Case study: a designed minibinder on the antirestriction protein ArdA

The target is the antirestriction protein ArdA from Phenylobacterium, in a sequence that may be one domain of it.

Target sequence: MSWELVGAMLVEVARGRGGFGALRTWFGVAPYASSQDDELRAIAQMAGYALEAPDAFIELSADEARDALAFFAADNMVMPRGRPASAEAVQALAKGIERLGPQARFFSNGRWHEYAKSSAFSSYAISNATFDGGLIGTNGEVAFIVWAEEDD

Starting binder sequence: SEVAVDVRLPREPGESAEDAYARRLATARRTAKDNFPGEIISRPRPPEIREDDPDDQLVTVRVRPARPDSDEELVPRLGIPLGGEIAGIRIRRV

Co-folded model of the target and the binder:
Amino acid sequence: MSWELVGAMLVEVARGRGGFGALRTWFGVAPYASSQDDELRAIAQMAGYALEAPDAFIELSADEARDALAFFAADNMVMPRGRPASAEAVQALAKGIERLGPQARFFSNGRWHEYAKSSAFSSYAISNATFDGGLIGTNGEVAFIVWAEEDD
Amino acid sequence: SEVAVDVRLPREPGESAEDAYARRLATARRTAKDNFPGEIISRPRPPEIREDDPDDQLVTVRVRPARPDSDEELVPRLGIPLGGEIAGIRIRRV
């Protein structure tokens, strides 16, 4: 019943960022919500974000979510270089996503797995930072948020 | 209905073309966020950055407002008027 691997996943994202910008993380019991919008608001609130437009979020597949986390674990939103995540981080991300199971759902403000190569990247800001993005995930039993902020 | 934030700033002494692009993009995004609620569309890294690119190369960010059918949401909240330019920053309707 341990959700240790979900926590380890978030630790590896933080380690890969090395203190660059700000990173907010939380994981725990999925908050009760009567709709997907309210669920996203409740999870974002655990990291201190007041999510105004949850319907602007997009759903990602598990593979896309893993690759988005790999981006945040290895690269920057300010002038991305396409750096790959370490083998250790890749393994921790894969294990954490797998631990959540096939019913897990993932949401983001953008397709960060495509960010470094995008010609027209679309994102919806939820903070006052110049660049912000991340991932929300839930399987209905546990949920997490990891959200990065980078300024000029 | 969209707005665009255009940034045309000279490279600073010793600044690489890559760093200048990043600074212009960050300026455009900050300006967009400070003036308009909405979805921001930008190019994170152009396909090629050359050190001999123009000193004041243009970088543009677009905003798709959260409520596009309201003229009030297309009025900039800070001191650069729609269609105006201040200090190398221009806000225009697309």
């Amino acid at each position: 019943m341990s959700w240790e691997l979900v926590g380890a996943m978030l630790v590896e994202v933080a380690r890969g960022r090395g203190g660059f910008g700000a990173l907010r993380t939380w994981f725990g019991v999925a908050p009760y919500a009567s709709s997907q919008d309210d669920e996203l608001r409740a999870i974002a609130q655990m990291a201190g974000y007041a999510l105004e437009a949850p319907d602007a979020f997009i759903e990602l597949s598990a593979d896309e979510a893993r690759d988005a986390l790999a981006f945040f674990a290895a690269d920057n939103m300010v002038m991305p270089r396409g750096r790959p995540a370490s083998a250790e981080a890749v393994q921790a991300l894969a294990k954490g996503i797998e631990r959540l199971g096939p019913q897990a759902r993932f949401f983001s403000n953008g397709r960060w797995h495509e960010y470094a190569k995008s010609s027209a990247f679309s994102s919806y800001a939820i903070s006052n930072a110049t660049f912000d993005g991340g991932l929300i995930g839930t399987n209905g039993e546990v949920a997490f948020i990891v959200w990065a902020e980078e300024d000029d | 209905s969209e707005v665009a934030v255009d940034v045309r700033l000279p490279r600073e002494p010793g600044e690489s073309a890559e760093d200048a692009y990043a600074r212009r993009l960050a300026t455009a995004r900050r300006t967009a966020k400070d003036n308009f609620p909405g979805e921001i569309i930008s190019r994170p890294r152009p396909p090629e950055i050359r050190e001999d690119d123009p000193d004041d190369q243009l970088v543009t960010v677009r905003v798709r407002p959260a409520r596009p059918d309201s003229d009030e949401e297309l009025v900039p909240r800070l001191g650069i008027p729609l269609g105006g330019e201040i200090a190398g920053i221009r806000i225009r309707r697309v």

Structures and outcomes alike are computed: a model's judgement of each interface, not a laboratory assay, decides how every change is described.

The first design puts tyrosine in place of Arg30 and valine in place of Ile41, and the pair is expected to reduce affinity greatly. In the starting binder, Arg30 sits on the first helix, where it forms a salt bridge with the target's Asp151 and hydrogen-bonds to Thr130 and to the backbone of Asn128. Ile41, on the second strand, lies against the target's Ala120 and Ser122. With both changed, the binder is no longer placed reliably, so there are no new contacts to read. Tyrosine cannot replace arginine's positive charge, which probably matters beside Asp151, but the two changes are not separated. The starting binder remains the incumbent.

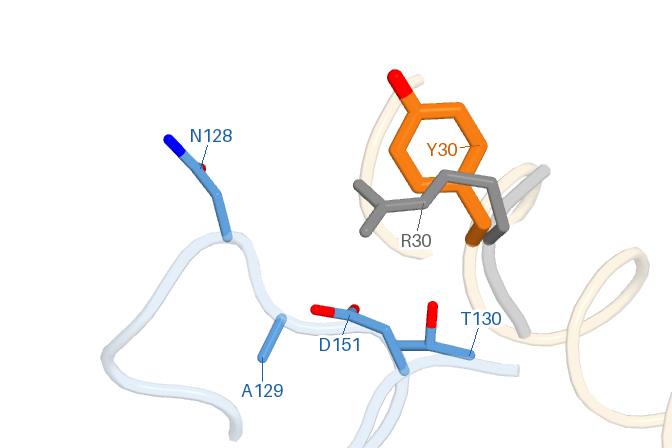
Tyrosine (orange) in place of Arg30 (gray), with the target's Asn128, Ala129, Thr130 and Asp151 in blue. Only one of the repeated predictions is pictured each time, with dashes for its possible hydrogen bonds; the text goes by what most predictions agree on, which may be fewer bonds.

Next comes histidine in place of Glu18, which is expected to reduce affinity. Glu18 is on the first helix, at the edge of the interface, and in the incumbent it only grazes the target's Met79. The modelled position of the histidine version is too uncertain to show what the new ring does. So slight a starting contact does not explain the loss, and the incumbent stays.

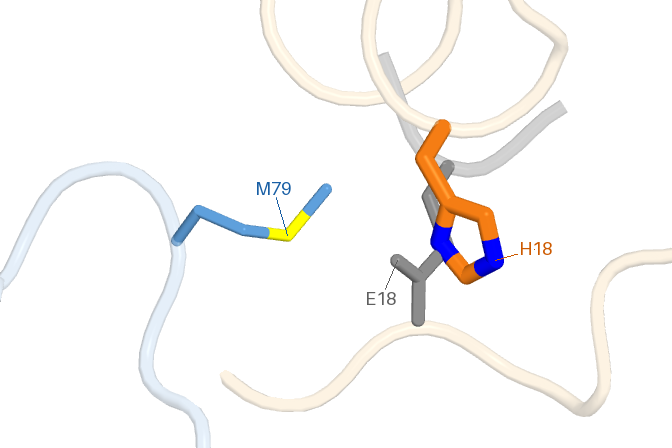
Histidine in place of Glu18, near the target's Met79.

Lysine in place of Leu25 is then combined with histidine in place of Glu39. Together they are expected to reduce affinity greatly. Leu25 is a helix residue resting on the target's Phe131, while Glu39, in the loop before the second strand, hydrogen-bonds to the target's Ser122 and lies against it. Again no dependable pose results. A charged lysine is likely a poorer partner than leucine for the aromatic Phe131, though the share of each change in the loss is unknown. Neither is carried forward.

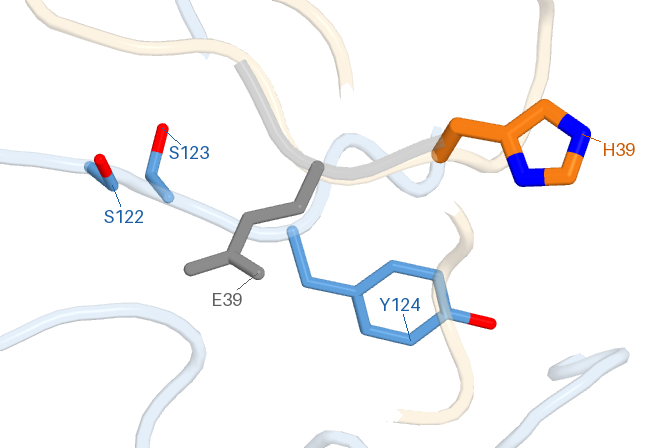
Histidine in place of Glu39, with the target's Ser122, Ser123 and Tyr124.

Arginine in place of Ser42 is also expected to reduce affinity greatly. Ser42 lies in the second strand, where its backbone pairs with the backbone of the target's Phe121. That pairing does not depend on the serine side chain, but it does hold the residue close to the target. One plausible reason for the failure is that a long, charged side chain is hard to accommodate there. The model finds no convincing placement for the arginine version, and the incumbent is kept.

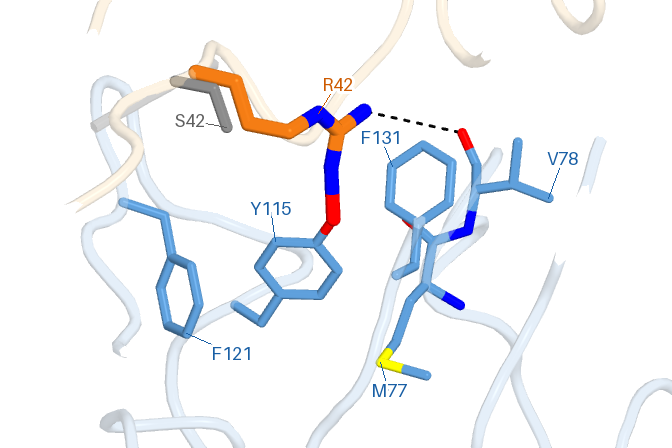
Arginine in place of Ser42, with the target's Met77, Val78, Tyr115, Phe121 and Phe131.

In the next design, lysine in place of Gly38 is expected to reduce affinity, even though it makes a new attraction. Gly38, in the loop ahead of the second strand, hardly meets the target's Tyr124. Lys38 reaches the target's Glu52 and forms a salt bridge with it, as opposite charges should. The binder shifts, however. Glu39 loses its hydrogen bond to Ser122, and the backbone pairing with Ser123 passes from Ile40 to Ile41. Perhaps the new salt bridge does not repay what is given up nearby, but the contacts do not settle it. Gly38 is retained.

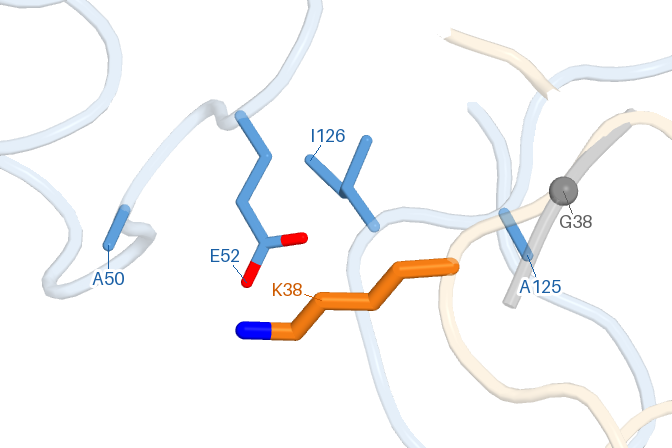
Lysine in place of Gly38, the old binder laid onto the new pose, with the target's Ala50, Glu52, Ala125 and Ile126.

Glutamate in place of Ala22 is expected to reduce affinity greatly. Ala22 is on the face of the first helix that meets the target's Met79, where its small, nonpolar side chain fits against the methionine. Glutamate is both larger and negatively charged, so it probably suits that spot poorly. No trustworthy pose shows where it would go. The incumbent is still the starting binder.

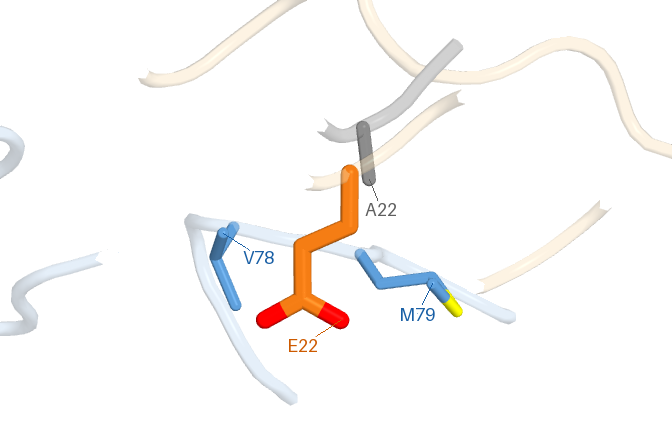
Glutamate in place of Ala22, with the target's Val78 and Met79.

Alanine in place of Pro10 and proline in place of Asp55 are made together, and the pair is expected to enhance affinity. Both positions are in loops, and neither touches the target steadily before or after. Elsewhere, Arg45 gains a hydrogen bond to the backbone of the target's Pro80, and Glu39 now lies against Tyr124 instead of Ser122. How two changes away from the interface bring this about is not evident, nor which of them matters. Both are carried forward in the new incumbent.

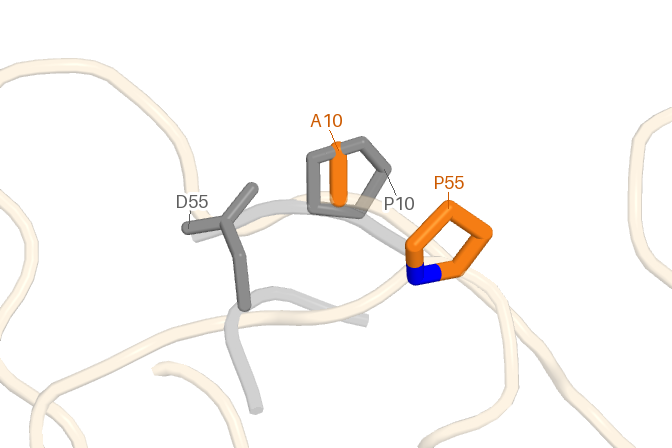
Alanine in place of Pro10 and proline in place of Asp55, with no target residue close enough to be drawn.

Aspartate in place of Glu18 is expected to reduce affinity. In this incumbent, Glu18 does two jobs: it lies against the target's Met79 and forms a salt bridge with Arg81. Asp18 keeps the salt bridge but loses the contact with Met79, and Tyr21, one turn along the helix, loses its contact with Met79 as well. Aspartate has the same charge but a shorter side chain, which may be why the methionine is left less covered. A regained contact between Glu39 and Ser122 does not make up for this, and Glu18 stays.

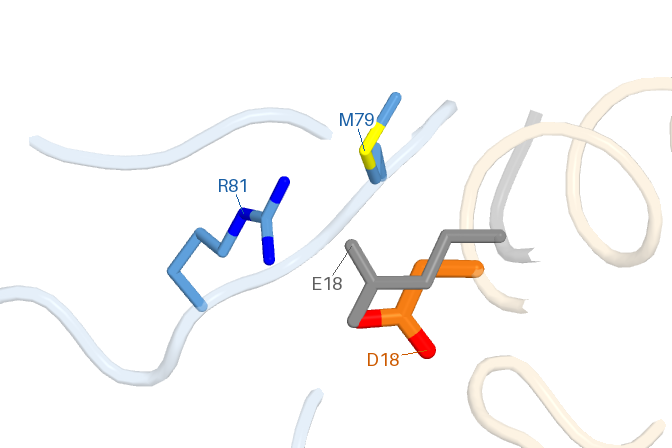
Aspartate in place of Glu18, with the target's Met79 and Arg81.

Threonine in place of Arg45 and glutamate in place of Arg62 are expected, together, to reduce affinity greatly. Arg45, in the loop after the second strand, lies on the target's Met79 and Pro80 and hydrogen-bonds to the backbone of Pro80, despite the like charge of Arg81 nearby. Arg62, on the third strand, has no steady contact with the target. Threonine is too short to cover what arginine covers, which may contribute, but the effect of Arg62 cannot be separated and the new pose is unreliable. Both arginines are kept.

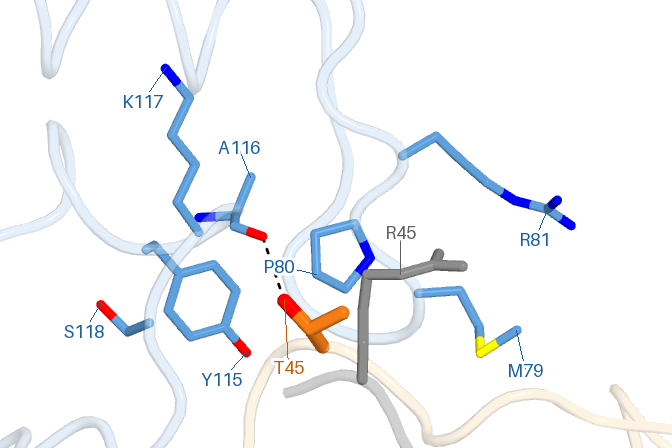
Threonine in place of Arg45, with the target's Met79, Pro80, Arg81, Tyr115, Ala116, Lys117 and Ser118.

Methionine in place of Arg29 is expected to enhance affinity. Arg29, on the first helix, lies against the target's Phe131 and hydrogen-bonds to the backbone of Thr130. Met29 gives up the hydrogen bond but keeps the contact with Phe131, a match of nonpolar side chain to aromatic ring that probably suits this spot. One turn along, Lys33 gains a salt bridge with the target's Asp132, and Glu39 again lies against Ser122. The methionine joins the incumbent.

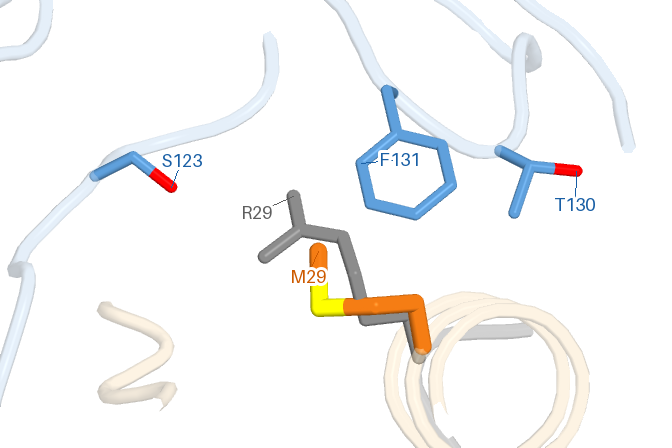
Methionine in place of Arg29, with the target's Ser123, Thr130 and Phe131.

Lysine in place of Arg43 is expected to reduce affinity. This second-strand residue lies against the target's Ser119, and lysine does the same with the same positive charge. The only recorded loss is at a neighbor, where Arg45 no longer lies against Pro80. That is a thin explanation for the result, and the incumbent keeps its arginine.

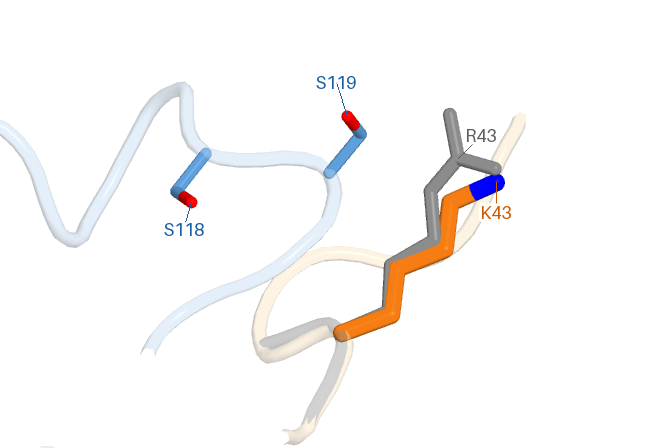
Lysine in place of Arg43, with the target's Ser118 and Ser119.

Glutamate in place of Arg45 is expected to leave affinity about where it was. Arg45 hydrogen-bonds to the backbone of the target's Pro80 and lies against that residue; Glu45 moves to Ser119 instead. The binder shifts with it. The backbone of Glu39 now pairs with that of Ala125, and Ile41 takes over the pairing with Ser123, while the side chain of Glu39 lets go of Ser122 and Lys33 leaves Thr130. Gains and losses appear to balance, and with no improvement the change is not adopted.

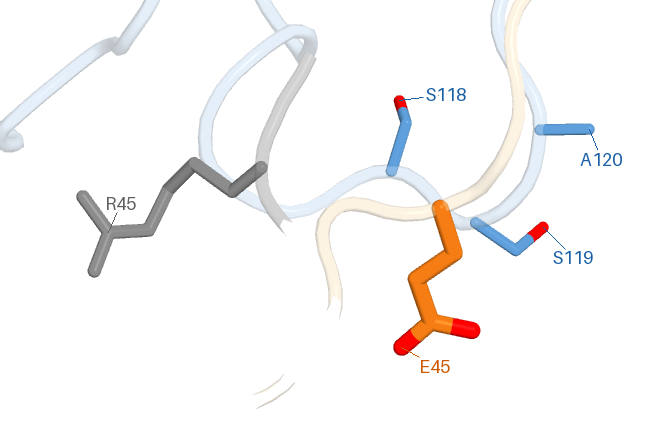
Glutamate in place of Arg45, the old binder laid onto the new pose, with the target's Ser118, Ser119 and Ala120.

Aspartate in place of Glu39 likewise makes little expected difference to affinity. The side chain of Glu39 hydrogen-bonds to the target's Ser122, and the aspartate version loses this contact. In exchange, its backbone pairs with that of Ala125. Along the strand, Ile41 replaces Ile40 in pairing with Ser123, and Ser42 exchanges its backbone pairing with Phe121 for a hydrogen bond to Ser122. One set of polar contacts seems to stand in for another. Glu39 remains.

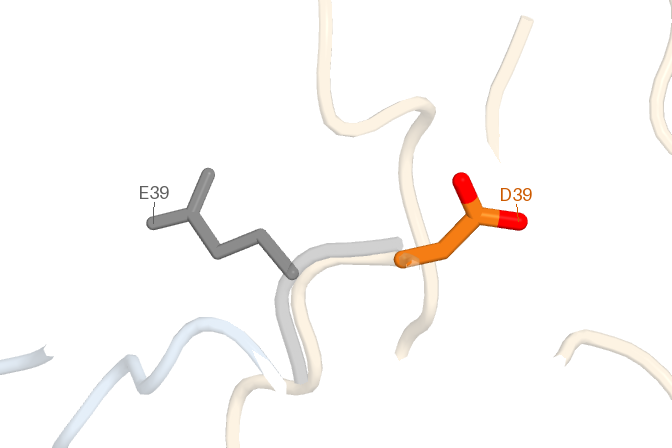
Aspartate in place of Glu39, the old binder laid onto the new pose, with no target residue close enough to be drawn.

Glutamate in place of Pro44 is expected to enhance affinity. Pro44, near the end of the second strand, lies against the target's Pro80, Tyr115 and Phe121. Glu44 leaves all three and rests on Ala120. The backbone of Glu39 pairs with that of Ala125, Ile41 pairs with Ser123, and Ile40 lies against Tyr124; the side chain of Glu39 loses Ser122, and Lys33 loses Thr130. Much the same exchange brings no gain with glutamate at position 45, so these contacts alone do not explain the improvement. Glu44 enters the incumbent.

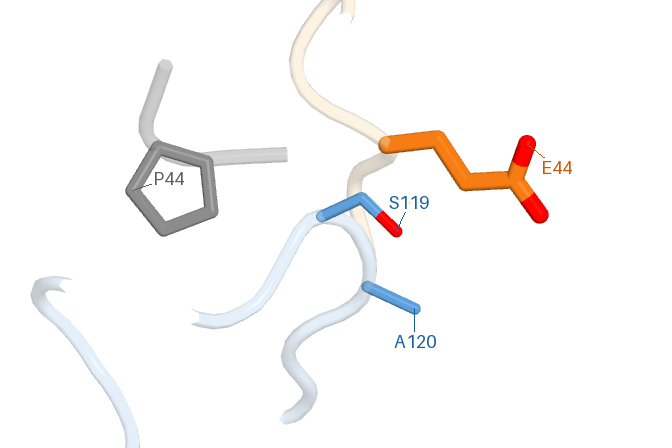
Glutamate in place of Pro44, the old binder laid onto the new pose, with the target's Ser119 and Ala120.

Leucine in place of Glu18 is paired with histidine in place of Ala26, and affinity is expected to stay about the same. Leu18 still covers the target's Met79 but cannot form the salt bridge with Arg81. On the same helix, Ala26 lies against Phe131 and Asp152; His26 meets Thr130, Asp151 and Asp152 and hydrogen-bonds to the backbone of Asp151. The new polar contact may offset the lost salt bridge, though the pair cannot be untangled. Neither change is kept.

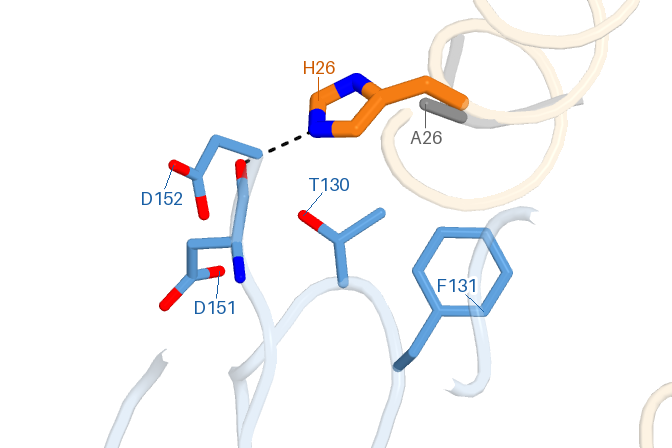
Histidine in place of Ala26, with the target's Thr130, Phe131, Asp151 and Asp152.

The best design overall is therefore the one with alanine at position 10, methionine at 29, glutamate at 44 and proline at 55. It is expected to bind far more strongly than the starting binder.

Final binder sequence: SEVAVDVRLAREPGESAEDAYARRLATAMRTAKDNFPGEIISRERPPEIREDDPPDQLVTVRVRPARPDSDEELVPRLGIPLGGEIAGIRIRRV

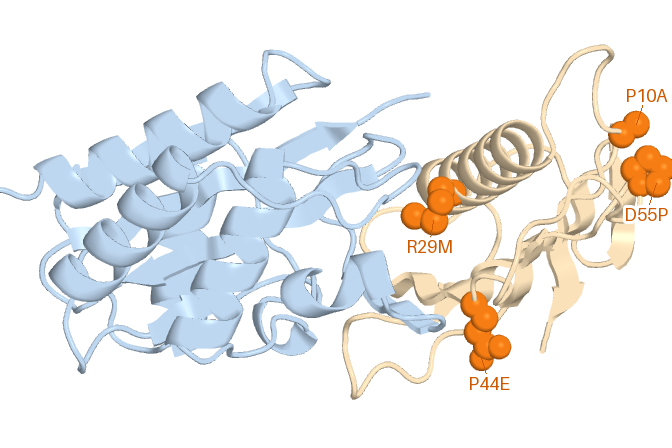
The whole final complex, with the target in pale blue, the binder in pale orange and the side chains that differ from the start as orange spheres.

What this target wants, as far as the predictions show, is a helix and a strand with different jobs. On the helix, they favor small or nonpolar side chains where it meets Met79 and Phe131: Ala22 and Tyr21 on the first, Leu25 and Met29 on the second. Glutamate at 22 is strongly disfavored; lysine at 25 is suspect, though tested only alongside another change. Positive charge belongs farther along, where Arg30 meets Asp151 and Lys33 meets Asp132. At position 18, glutamate serves both Met79 and Arg81 and is favored over aspartate or histidine, while leucine is tested only with a second change.

On the strand, residues 39 to 45 run along the target's 118 to 125, largely through backbone pairing. The predictions favor serine at 42 over bulky arginine, arginine at 43 over lysine, and glutamate at 44 over proline. Position 39 tolerates aspartate, and position 45 tolerates glutamate; threonine at 45 fails only in company with another change. Gly38 is best left alone, even though lysine there finds a salt bridge. The broader caution is that one new attraction is not enough if the contacts around it suffer.